The target, a ribbon-helix-helix domain-containing protein from an unclassified Hyphomicrobium, poses a problem of mixed chemistry. Its site combines helices bearing both hydrophobic and charged side chains, an acidic loop, and a little strand surface. An antibody has to cover the nonpolar patches while offering partners to the polar groups it takes out of water.

Target sequence: MLQQRSWREGVPSDGKRPTKRSVIIGKRRTSVIIEDVFWDGLKEMARRRRRTMNRVLLEIATTADEGQSLSSAIRVAVFLHFYDIARGHI

Starting antibody Fv: VH: EVQLVESGGGLVQPKGSLKLSCATSGFDFSEYKMHWVRQAPGKDLEWVARIVPELRLYATYYAASVKDRITISRDDSQSMLYLEMNSLRSEDTAMYYCVRDGVSDFTIYSDFWGQGTTLTVSS VL: EIQMTQTTSSLSASLGDRVTISCRASQDISNRLNWYQQQPDGAVKLLIYYTSNLASGVPSRFSGSGSGTDYSLTITNLEQEDIATYFCQQRNSLPLTFGGGTKLEIK

In silico complex, binder last:
């Protein structure tokens, strides 16, 4: 039983499984556990802002409140970026 | 060299209005959370308001004592922070400080204070 | 909102002394506490962030410690320039709140 299947290229992950990512914030190496959909959103956000991933991560970390986890700060920043686009700039 | 220079203070009548300014230089203003903090003569420091950068859509938060009378705003192209105050009361008499805030669990410490500007609400 | 208490409002000490200034939070602030120095002319600078980290340019005779609700600032080898008012500030949640300050005088 042979089936030819098209690959689902460019489809974002469903975001069910967070993945550990190594990141650099300023001079500090650290890690974040975050779902692929938010990581992919962060890449797109960086591209649209014409910034490197590390630069956007530094901006996210600098604007975060104390007590906010880095993964939470990234998810919120990604959501707000696309939320702003959706609500009145499309 | 980081600088924060407040201006626009002075004497105002009760129920009057005033707009304070903070001119900043020596850093990328657009990346930082910014605050106003005040101190009435002989009193404790009191946090007044915060505005976050464009990355967080310029969201604002106000102390309950000043909510609905005060607007914090920023102009990233001019590196300026503002505090517009309406319906002024005698208890608004204070030294007002502009404060840069880059503090989080992940950042360089980068809290920096201006010299302050004095607002006096006459009786 | 989180209340910050500095029970000692003023403190006199001699040059070369060791002094400790206390700050108590009304709830756990998870070490999110800063110390500020306010000069007599009103100028304010950060001394200590996140309980125990020295801000840039601050002499090593300043140190901070604590956890939970109880925090302290220690100054050793007290110098004339240390005449100031010292404030703690919690940064765990908005509104950010300050302690009432401890005025340090040299006798």
């Amino acid at each position: 039983m042979l089936q030819q299947r098209s690959w689902r290229e460019g489809v974002p992950s469903d975001g069910k499984r967070p993945t550990k990512r190594s990141v650099i914030i300023g001079k500090r190496r650290t890690s974040v556990i975050i779902e692929d959909v938010f990581w992919d959103g962060l890449k797109e956000m960086a591209r649209r802002r014409r910034r490197t991933m590390n630069r956007v991560l530094l901006e996210i970390a600098t604007t975060a409140d104390e007590g906010q986890s880095l993964s939470s700060a990234i998810r919120v920043a990604v959501f707000l970026h696309f939320y702003d686009i959706a609500r009145g700039h499309i | 060299e980081v600088q924060l220079v407040e201006s626009g203070g002075g004497l105002v009548q009760p129920k009057g209005s005033l707009k304070l300014s903070c001119a900043t230089s020596g850093f990328d203003f657009s990346e930082y959370k910014m605050h106003w903090v005040r101190q009435a003569p002989g009193k404790d420091l009191e946090w007044v308001a915060r505005i976050v950068p464009e990355l967080r859509l310029y969201a604002t938060y106000y102390a309950a004592s000043v909510k609905d009378r005060i607007t914090i705003s920023r102009d990233d192209s001019q590196s300026m922070l503002y505090l517009e105050m309406n319906s002024l009361r005698s208890e608004d008499t204070a030294m007002y400080y502009c404060v840069r805030d880059g503090v989080s669990d992940f950042t360089i410490y980068s809290d920096f204070w201006g010299q302050g500007t004095t607002l006096t609400v006459s009786s | 909102e989180i209340q910050m208490t500095q029970t000692t409002s003023s403190l006199s000490a001699s040059l070369g002394d060791r002094v400790t200034i206390s700050c108590r939070a009304s709830q756990d602030i998870s070490n999110r506490l800063n110390w500020y120095q306010q000069q007599p002319d009103g100028a304010v600078k950060l001394l200590i962030y996140y309980t125990s980290n020295l801000a840039s340019g601050v002499p090593s005779r300043f140190s901070g410690s604590g956890s939970g609700t109880d925090y302290s600032l220690t100054i050793t080898n007290l110098e004339q320039e240390d005449i100031a008012t010292y404030f703690c500030q919690q940064r765990n949640s908005l509104p950010l709140t300050f302690g009432g300050g401890t005025k340090l005088e040299i006798k």

Every structure and outcome here is a computational prediction, untested by experiment. Residues are numbered sequentially along each chain, not by an antibody convention. Each round makes substitutions in the incumbent, the best design so far, and is judged against it.

## Round 1: heavy-chain G102V/F106Y and light-chain R91N

In CDR-H3, heavy-chain G102 grazes target T62, and heavy-chain F106 lies against target Q68, S69 and L70. Light-chain R91 forms a salt bridge with target E66. The predicted effect is strongly negative, and no reliable pose emerges. Added bulk or the lost charge pair could be responsible, but the three substitutions cannot be separated.

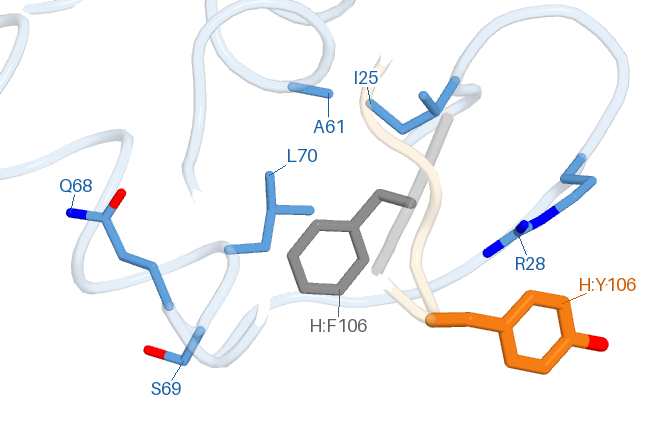
Heavy-chain F106Y is overlaid on the earlier pose, with the old side chain gray, the new one orange, and target residues including Q68, S69 and L70 blue. Throughout, dashed lines are the polar contacts of just the one model drawn; the text goes by what most predictions agree on, which may be fewer bonds.

## Round 2: heavy-chain F106M

Methionine replaces the ring that rests on target Q68, S69 and L70. Predicted binding is sharply reduced, and the antibody cannot be placed with confidence. A flexible chain probably makes a poor substitute for a broad, rigid aromatic face here.

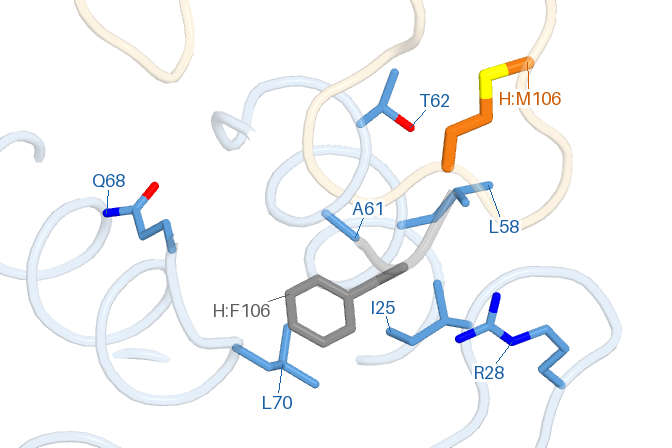
Heavy-chain F106M is overlaid on the earlier pose near target A61, Q68 and L70.

## Round 3: heavy-chain D105G

This CDR-H3 aspartate touches target E66 and hydrogen-bonds to the backbone of target G67. Glycine is heavily disfavored by the calculation, leaving no trustworthy pose. Besides deleting a side chain, glycine frees the backbone, which may unsettle the loop.

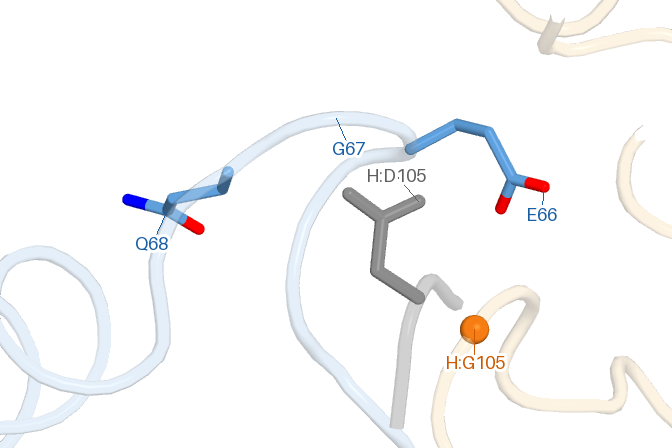
Heavy-chain D105G is shown with target E66, G67 and Q68.

## Round 4: heavy-chain E31T/S104T/T107Q

Heavy-chain E31, in CDR-H1, pairs with target R55 but sits near the like charge of target E59. In CDR-H3, S104 hydrogen-bonds to the backbone of target A61, and T107 contacts target A61 and T62. The predicted effect is positive, and all three substitutions enter the incumbent.

Heavy-chain T31 now rests against target E59, while the new T104 only brushes the target and Q107 has no consistent partner. Relief of acid-acid repulsion is a plausible explanation, although no single substitution can be credited.

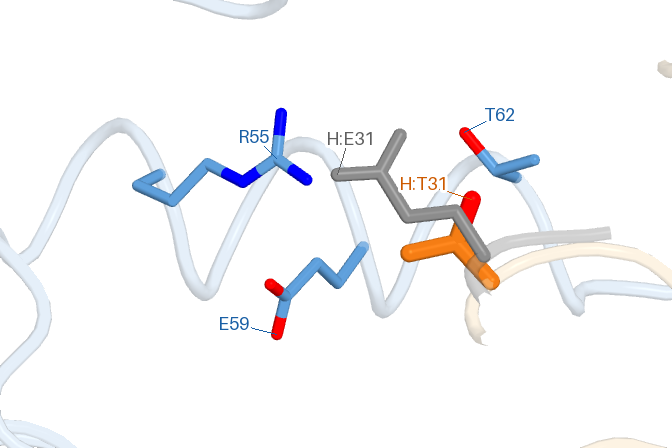
Heavy-chain E31T is shown with target R55, E59 and T62.

## Round 5: heavy-chain L55M

This CDR-H2 leucine nestles against the target helices at M45, E59, I60 and T63. Predicted binding is essentially unchanged, so leucine stays. Methionine keeps most of those contacts, exchanging target T63 for A77. The patch seems to accept either hydrophobic side chain.

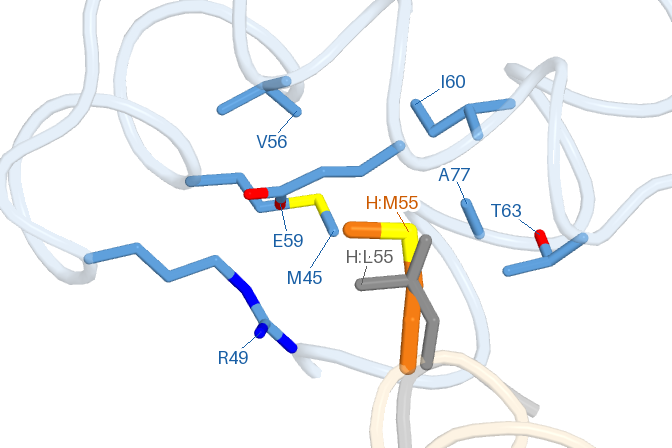
Heavy-chain L55M is shown with target M45, E59, I60, T63 and A77.

## Round 6: heavy-chain L57R

Also in CDR-H2, L57 leans on target D84. The calculation disfavors arginine. It makes a salt bridge with target D84 and touches target L80 and Y83, but also approaches target R87, and the bridge from heavy-chain E54 to target R49 disappears. Repulsion and the cost of taking a charge out of water may outweigh the new pair.

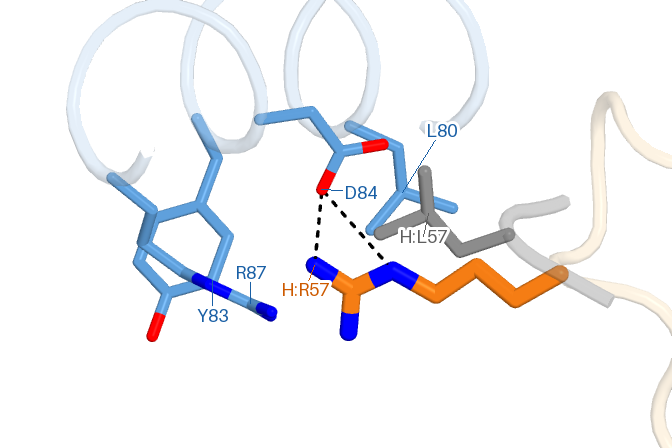
Heavy-chain L57R is shown with target L80, Y83, D84 and R87.

## Round 7: heavy-chain L55D

Aspartate takes the place of the leucine covering target M45, E59, I60 and T63. Predicted binding is greatly reduced, with no dependable pose. A short carboxylate would probably be poorly accommodated between hydrophobic side chains and the acidic target E59.

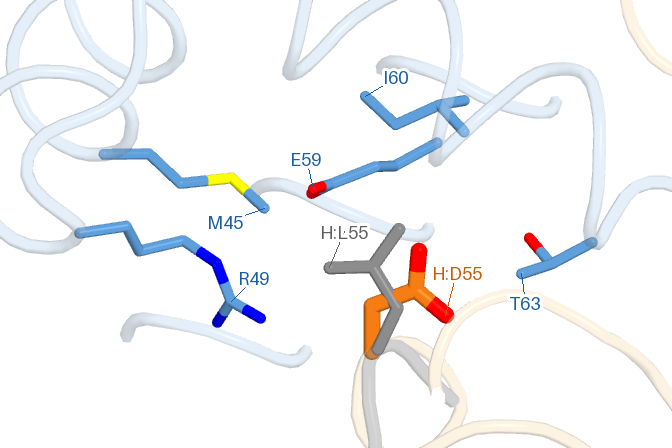
Heavy-chain L55D is overlaid on the earlier pose near target M45, E59 and I60.

## Round 8: heavy-chain E54W

This CDR-H2 glutamate forms a salt bridge with target R49. The predicted effect of tryptophan is negative. The indole lies against the same arginine, but the charge pair is gone. This round alone cannot distinguish that loss from the difficulty of fitting a bulky ring.

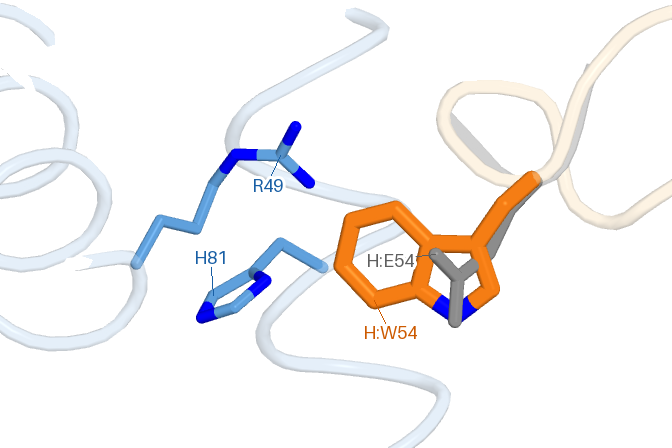
Heavy-chain E54W is shown with target R49 and H81.

## Round 9: heavy-chain V52H

V52, in CDR-H2, makes no consistent contact with the target. With histidine, predicted binding is improved, and the substitution joins the incumbent.

The histidine hydrogen-bonds to target D65 and to the backbone of target T63. Nearby, heavy-chain R50 gains a salt bridge with target E66 and heavy-chain R56 a hydrogen bond to target Q68, though heavy-chain D105 loses its bond to target G67. The likely benefit is that imidazole can satisfy polar groups at the start of the acidic loop, where valine offers them nothing.

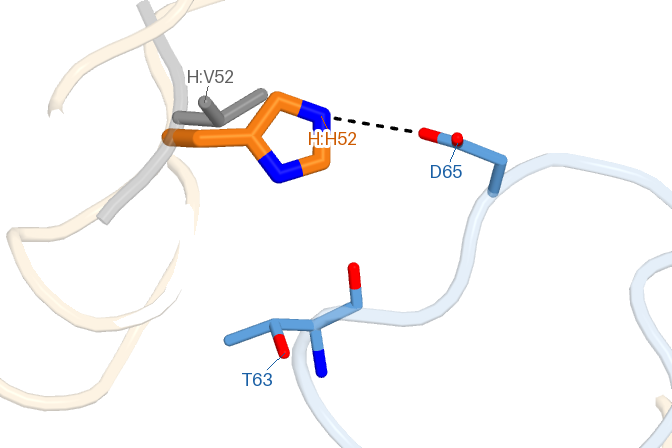
Heavy-chain V52H is shown with target T63 and D65.

## Round 10: light-chain L96F

This CDR-L3 leucine sits against target E66. Phenylalanine is disfavored by the calculation. It keeps that contact, and heavy-chain D105 regains its hydrogen bond, but the bonds from heavy-chain H52 to target T63 and from heavy-chain R56 to target Q68 vanish. The larger ring may nudge the acidic loop out of register with CDR-H2.

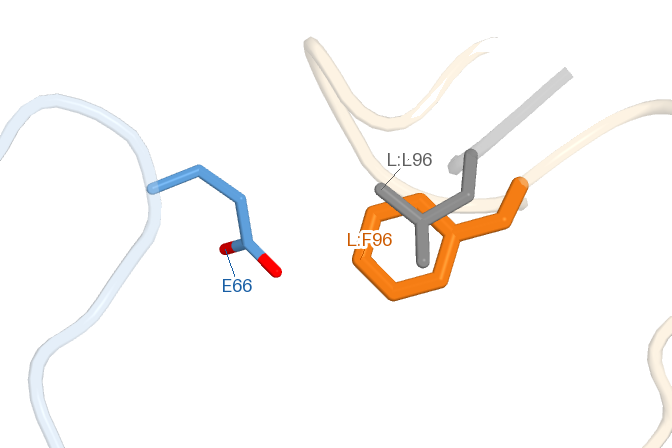
Light-chain L96F is shown with target E66.

## Round 11: heavy-chain D105G

This substitution returns in an incumbent where the aspartate only grazes target G67. The predicted effect is strongly negative. The glycine backbone hydrogen-bonds to that of target I25, and heavy-chain V103 and T104 pick up target I25 and R28, respectively, while heavy-chain K33 loses target T63. CDR-H3 appears to rearrange, suggesting that the aspartate matters more for loop shape than for direct contact.

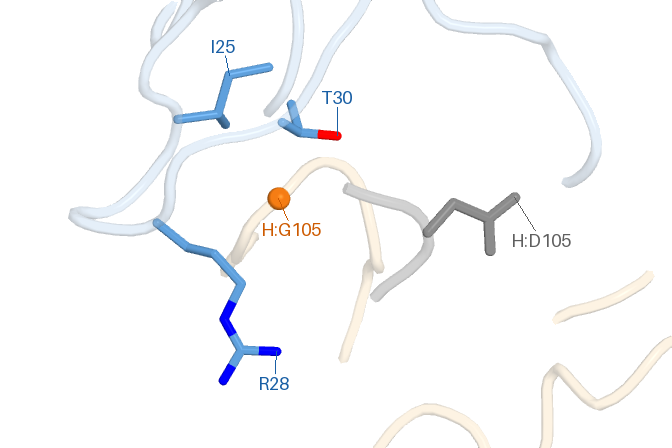
Heavy-chain D105G is shown with the old binder overlaid on the new pose, near target I25, R28 and T30.

## Round 12: heavy-chain P53G

This CDR-H2 proline rests on target T63. Glycine reduces predicted binding by a wide margin, even though its backbone hydrogen-bonds to the same threonine. Proline probably supplies both a packing surface and a backbone constraint that positions its neighbors.

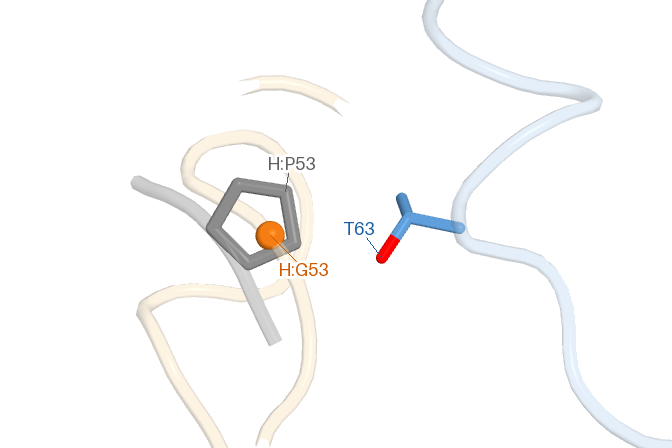
Heavy-chain P53G is shown with target T63.

## Round 13: heavy-chain E54S

The glutamate still pairs with target R49 but now also lies near target D84. The predicted effect of serine is about neutral, and the incumbent stands. Serine finds no lasting partner, so lost attraction and relieved repulsion may cancel. The salt bridge looks dispensable here, which points toward bulk as the trouble with tryptophan.

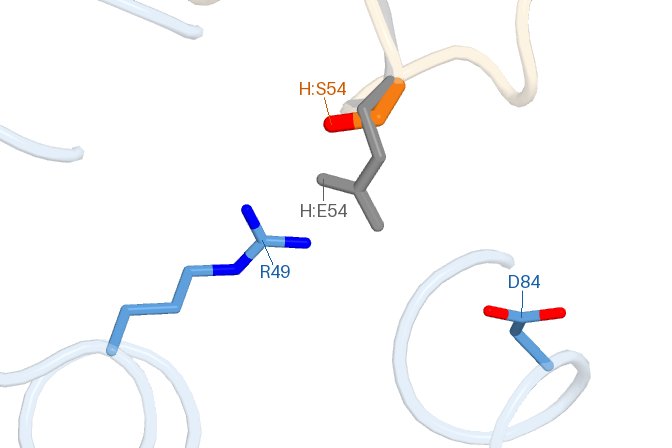
Heavy-chain E54S is shown with target R49 and D84.

## Round 14: light-chain L94F

L94 is another CDR-L3 leucine bordering target E66. Predicted binding is reduced. The ring hardly reaches the glutamate, and heavy-chain H52 and R56 lose the same hydrogen bonds as in round 10. Aromatic bulk on this side again seems to disturb the loop's fit against the heavy chain.

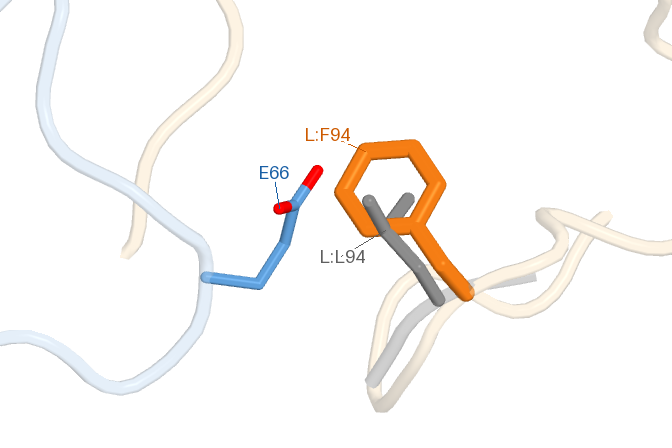
Light-chain L94F is shown with target E66.

## Round 15: heavy-chain E54K/F106M/I108L

Heavy-chain E54 bridges to target R49. In CDR-H3, F106 now covers target A61, A64, S69 and L70, and I108 contacts target I25, L58 and A61. The calculation disfavors the combination. Lysine merely skims target D84, methionine retains only target L70, and leucine has no steady contact. Thinner CDR-H3 packing is a likely cause, consistent with round 2, though the charge reversal may contribute.

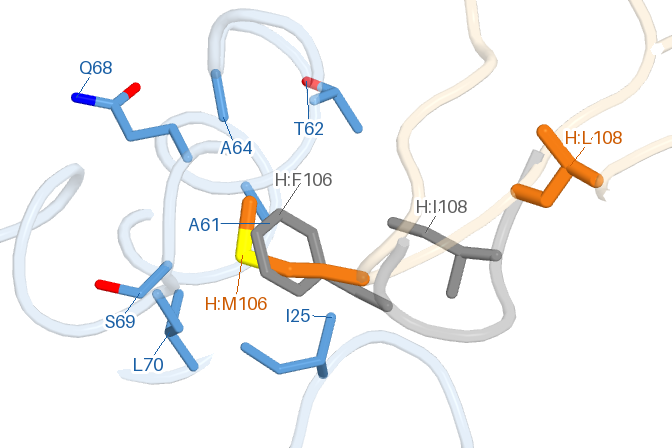
Heavy-chain F106M/I108L is shown with target I25, A61, A64, S69 and L70.

## Round 16: heavy-chain P53V/Q107P and light-chain S93L

Heavy-chain P53 touches target T63, heavy-chain Q107 now hydrogen-bonds to target R28, and light-chain S93 brushes target E66. The predicted effect is severely negative, and no convincing pose remains. Removing one proline and adding another could reshape both heavy-chain loops, but there are no contacts to establish the cause.

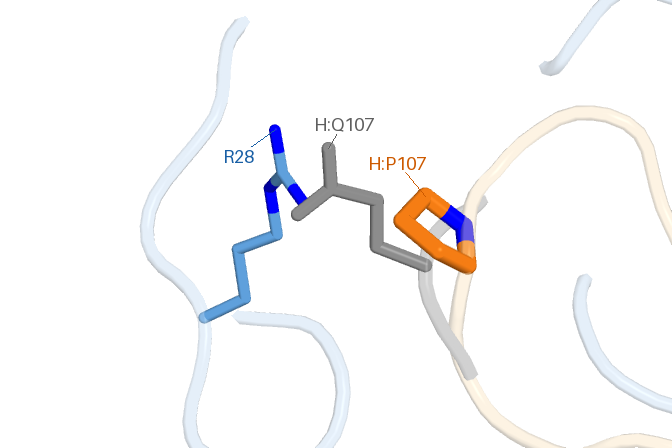
Heavy-chain Q107P is shown with target R28.

## Round 17: heavy-chain L55V

Valine shortens the side chain that meets target M45, E59 and I60. It is strongly disfavored by the calculation. The valine contacts only target T63, and heavy-chain Y32 comes away from target T62. Since methionine is tolerated, this position appears to need reach as well as hydrophobicity.

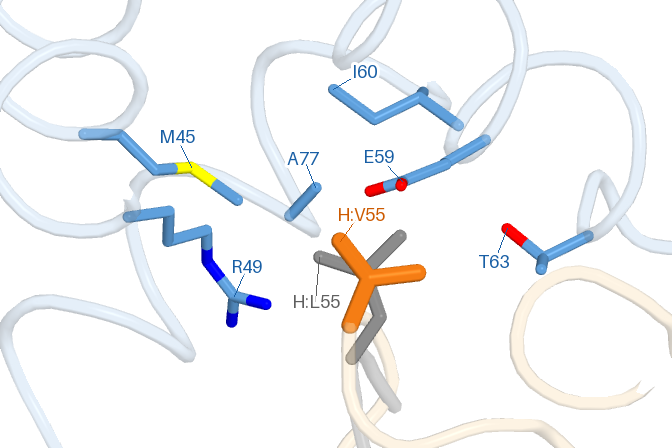
Heavy-chain L55V is shown with target M45, E59, I60 and T63.

## Round 18: heavy-chain R56Y/F106Y/I108G

Heavy-chain R56 pairs with target D65 and hydrogen-bonds to target Q68 and the T63 backbone. Heavy-chain F106 and I108 cover the surface around target I25, A61 and L70. Predicted binding is reduced, and the pose shifts.

Heavy-chain Y56 settles on target T63, A77 and L80, heavy-chain Y106 just reaches target R28, and the glycine holds no contact. CDR-H1 gains some contacts, but heavy-chain R50 loses its bridges to target D65 and E66. Lost charge pairing and lost packing may both contribute.

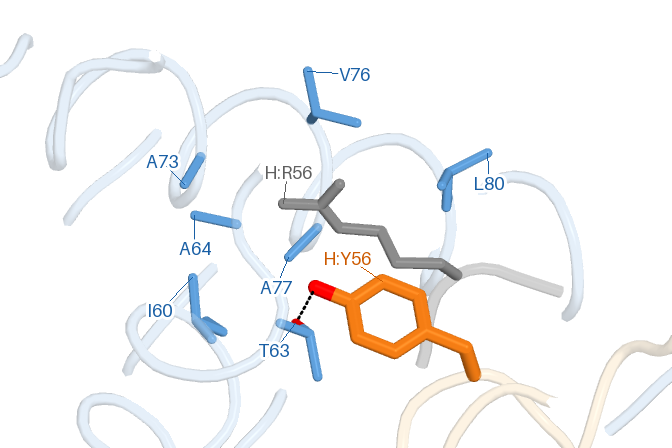
Heavy-chain R56Y is shown with target T63, A77 and L80.

## The final design

The best design is the incumbent from round 9, carrying heavy-chain E31T/V52H/S104T/T107Q. Its predicted binding is greatly improved over the start, and its interface is modelled with confidence.

Final sequence: VH: EVQLVESGGGLVQPKGSLKLSCATSGFDFSTYKMHWVRQAPGKDLEWVARIHPELRLYATYYAASVKDRITISRDDSQSMLYLEMNSLRSEDTAMYYCVRDGVTDFQIYSDFWGQGTTLTVSS VL: EIQMTQTTSSLSASLGDRVTISCRASQDISNRLNWYQQQPDGAVKLLIYYTSNLASGVPSRFSGSGSGTDYSLTITNLEQEDIATYFCQQRNSLPLTFGGGTKLEIK

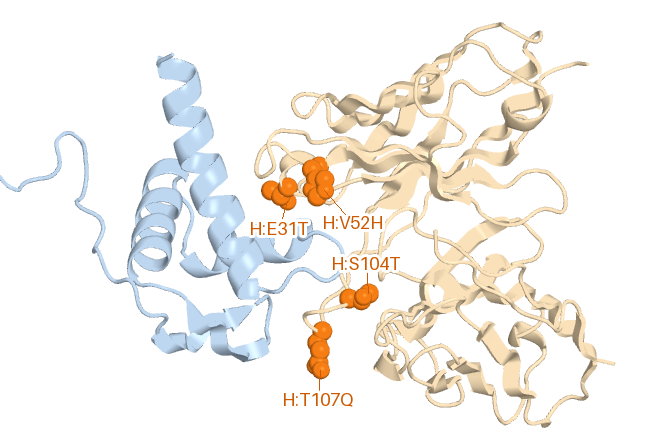
The whole final complex is shown with the target pale blue, the binder pale orange, and side chains that differ from the start as orange spheres.

## What this target wants

Along target T63 to Q68, the predictions favor positive charges and hydrogen-bonding side chains, supplied by heavy-chain K33, R50, H52 and R56. Beside target E66, they prefer leucine to phenylalanine at light-chain positions 94 and 96.

Hydrophobic contacts flank this polar center. The calculation favors leucine or methionine at heavy-chain 55 to reach target M45 and I60, leucine over arginine at heavy-chain 57, and phenylalanine at heavy-chain 106 against target L70. Heavy-chain I108 against target I25 and a neutral heavy-chain T31 beside target E59 also belong to the favored design, although neither position is tested alone.

The predictions also favor keeping heavy-chain P53 and D105, probably for loop shape. They argue against glycine at either position, against a short or acidic side chain at heavy-chain 55, and against tryptophan at heavy-chain 54, where a small serine is tolerated.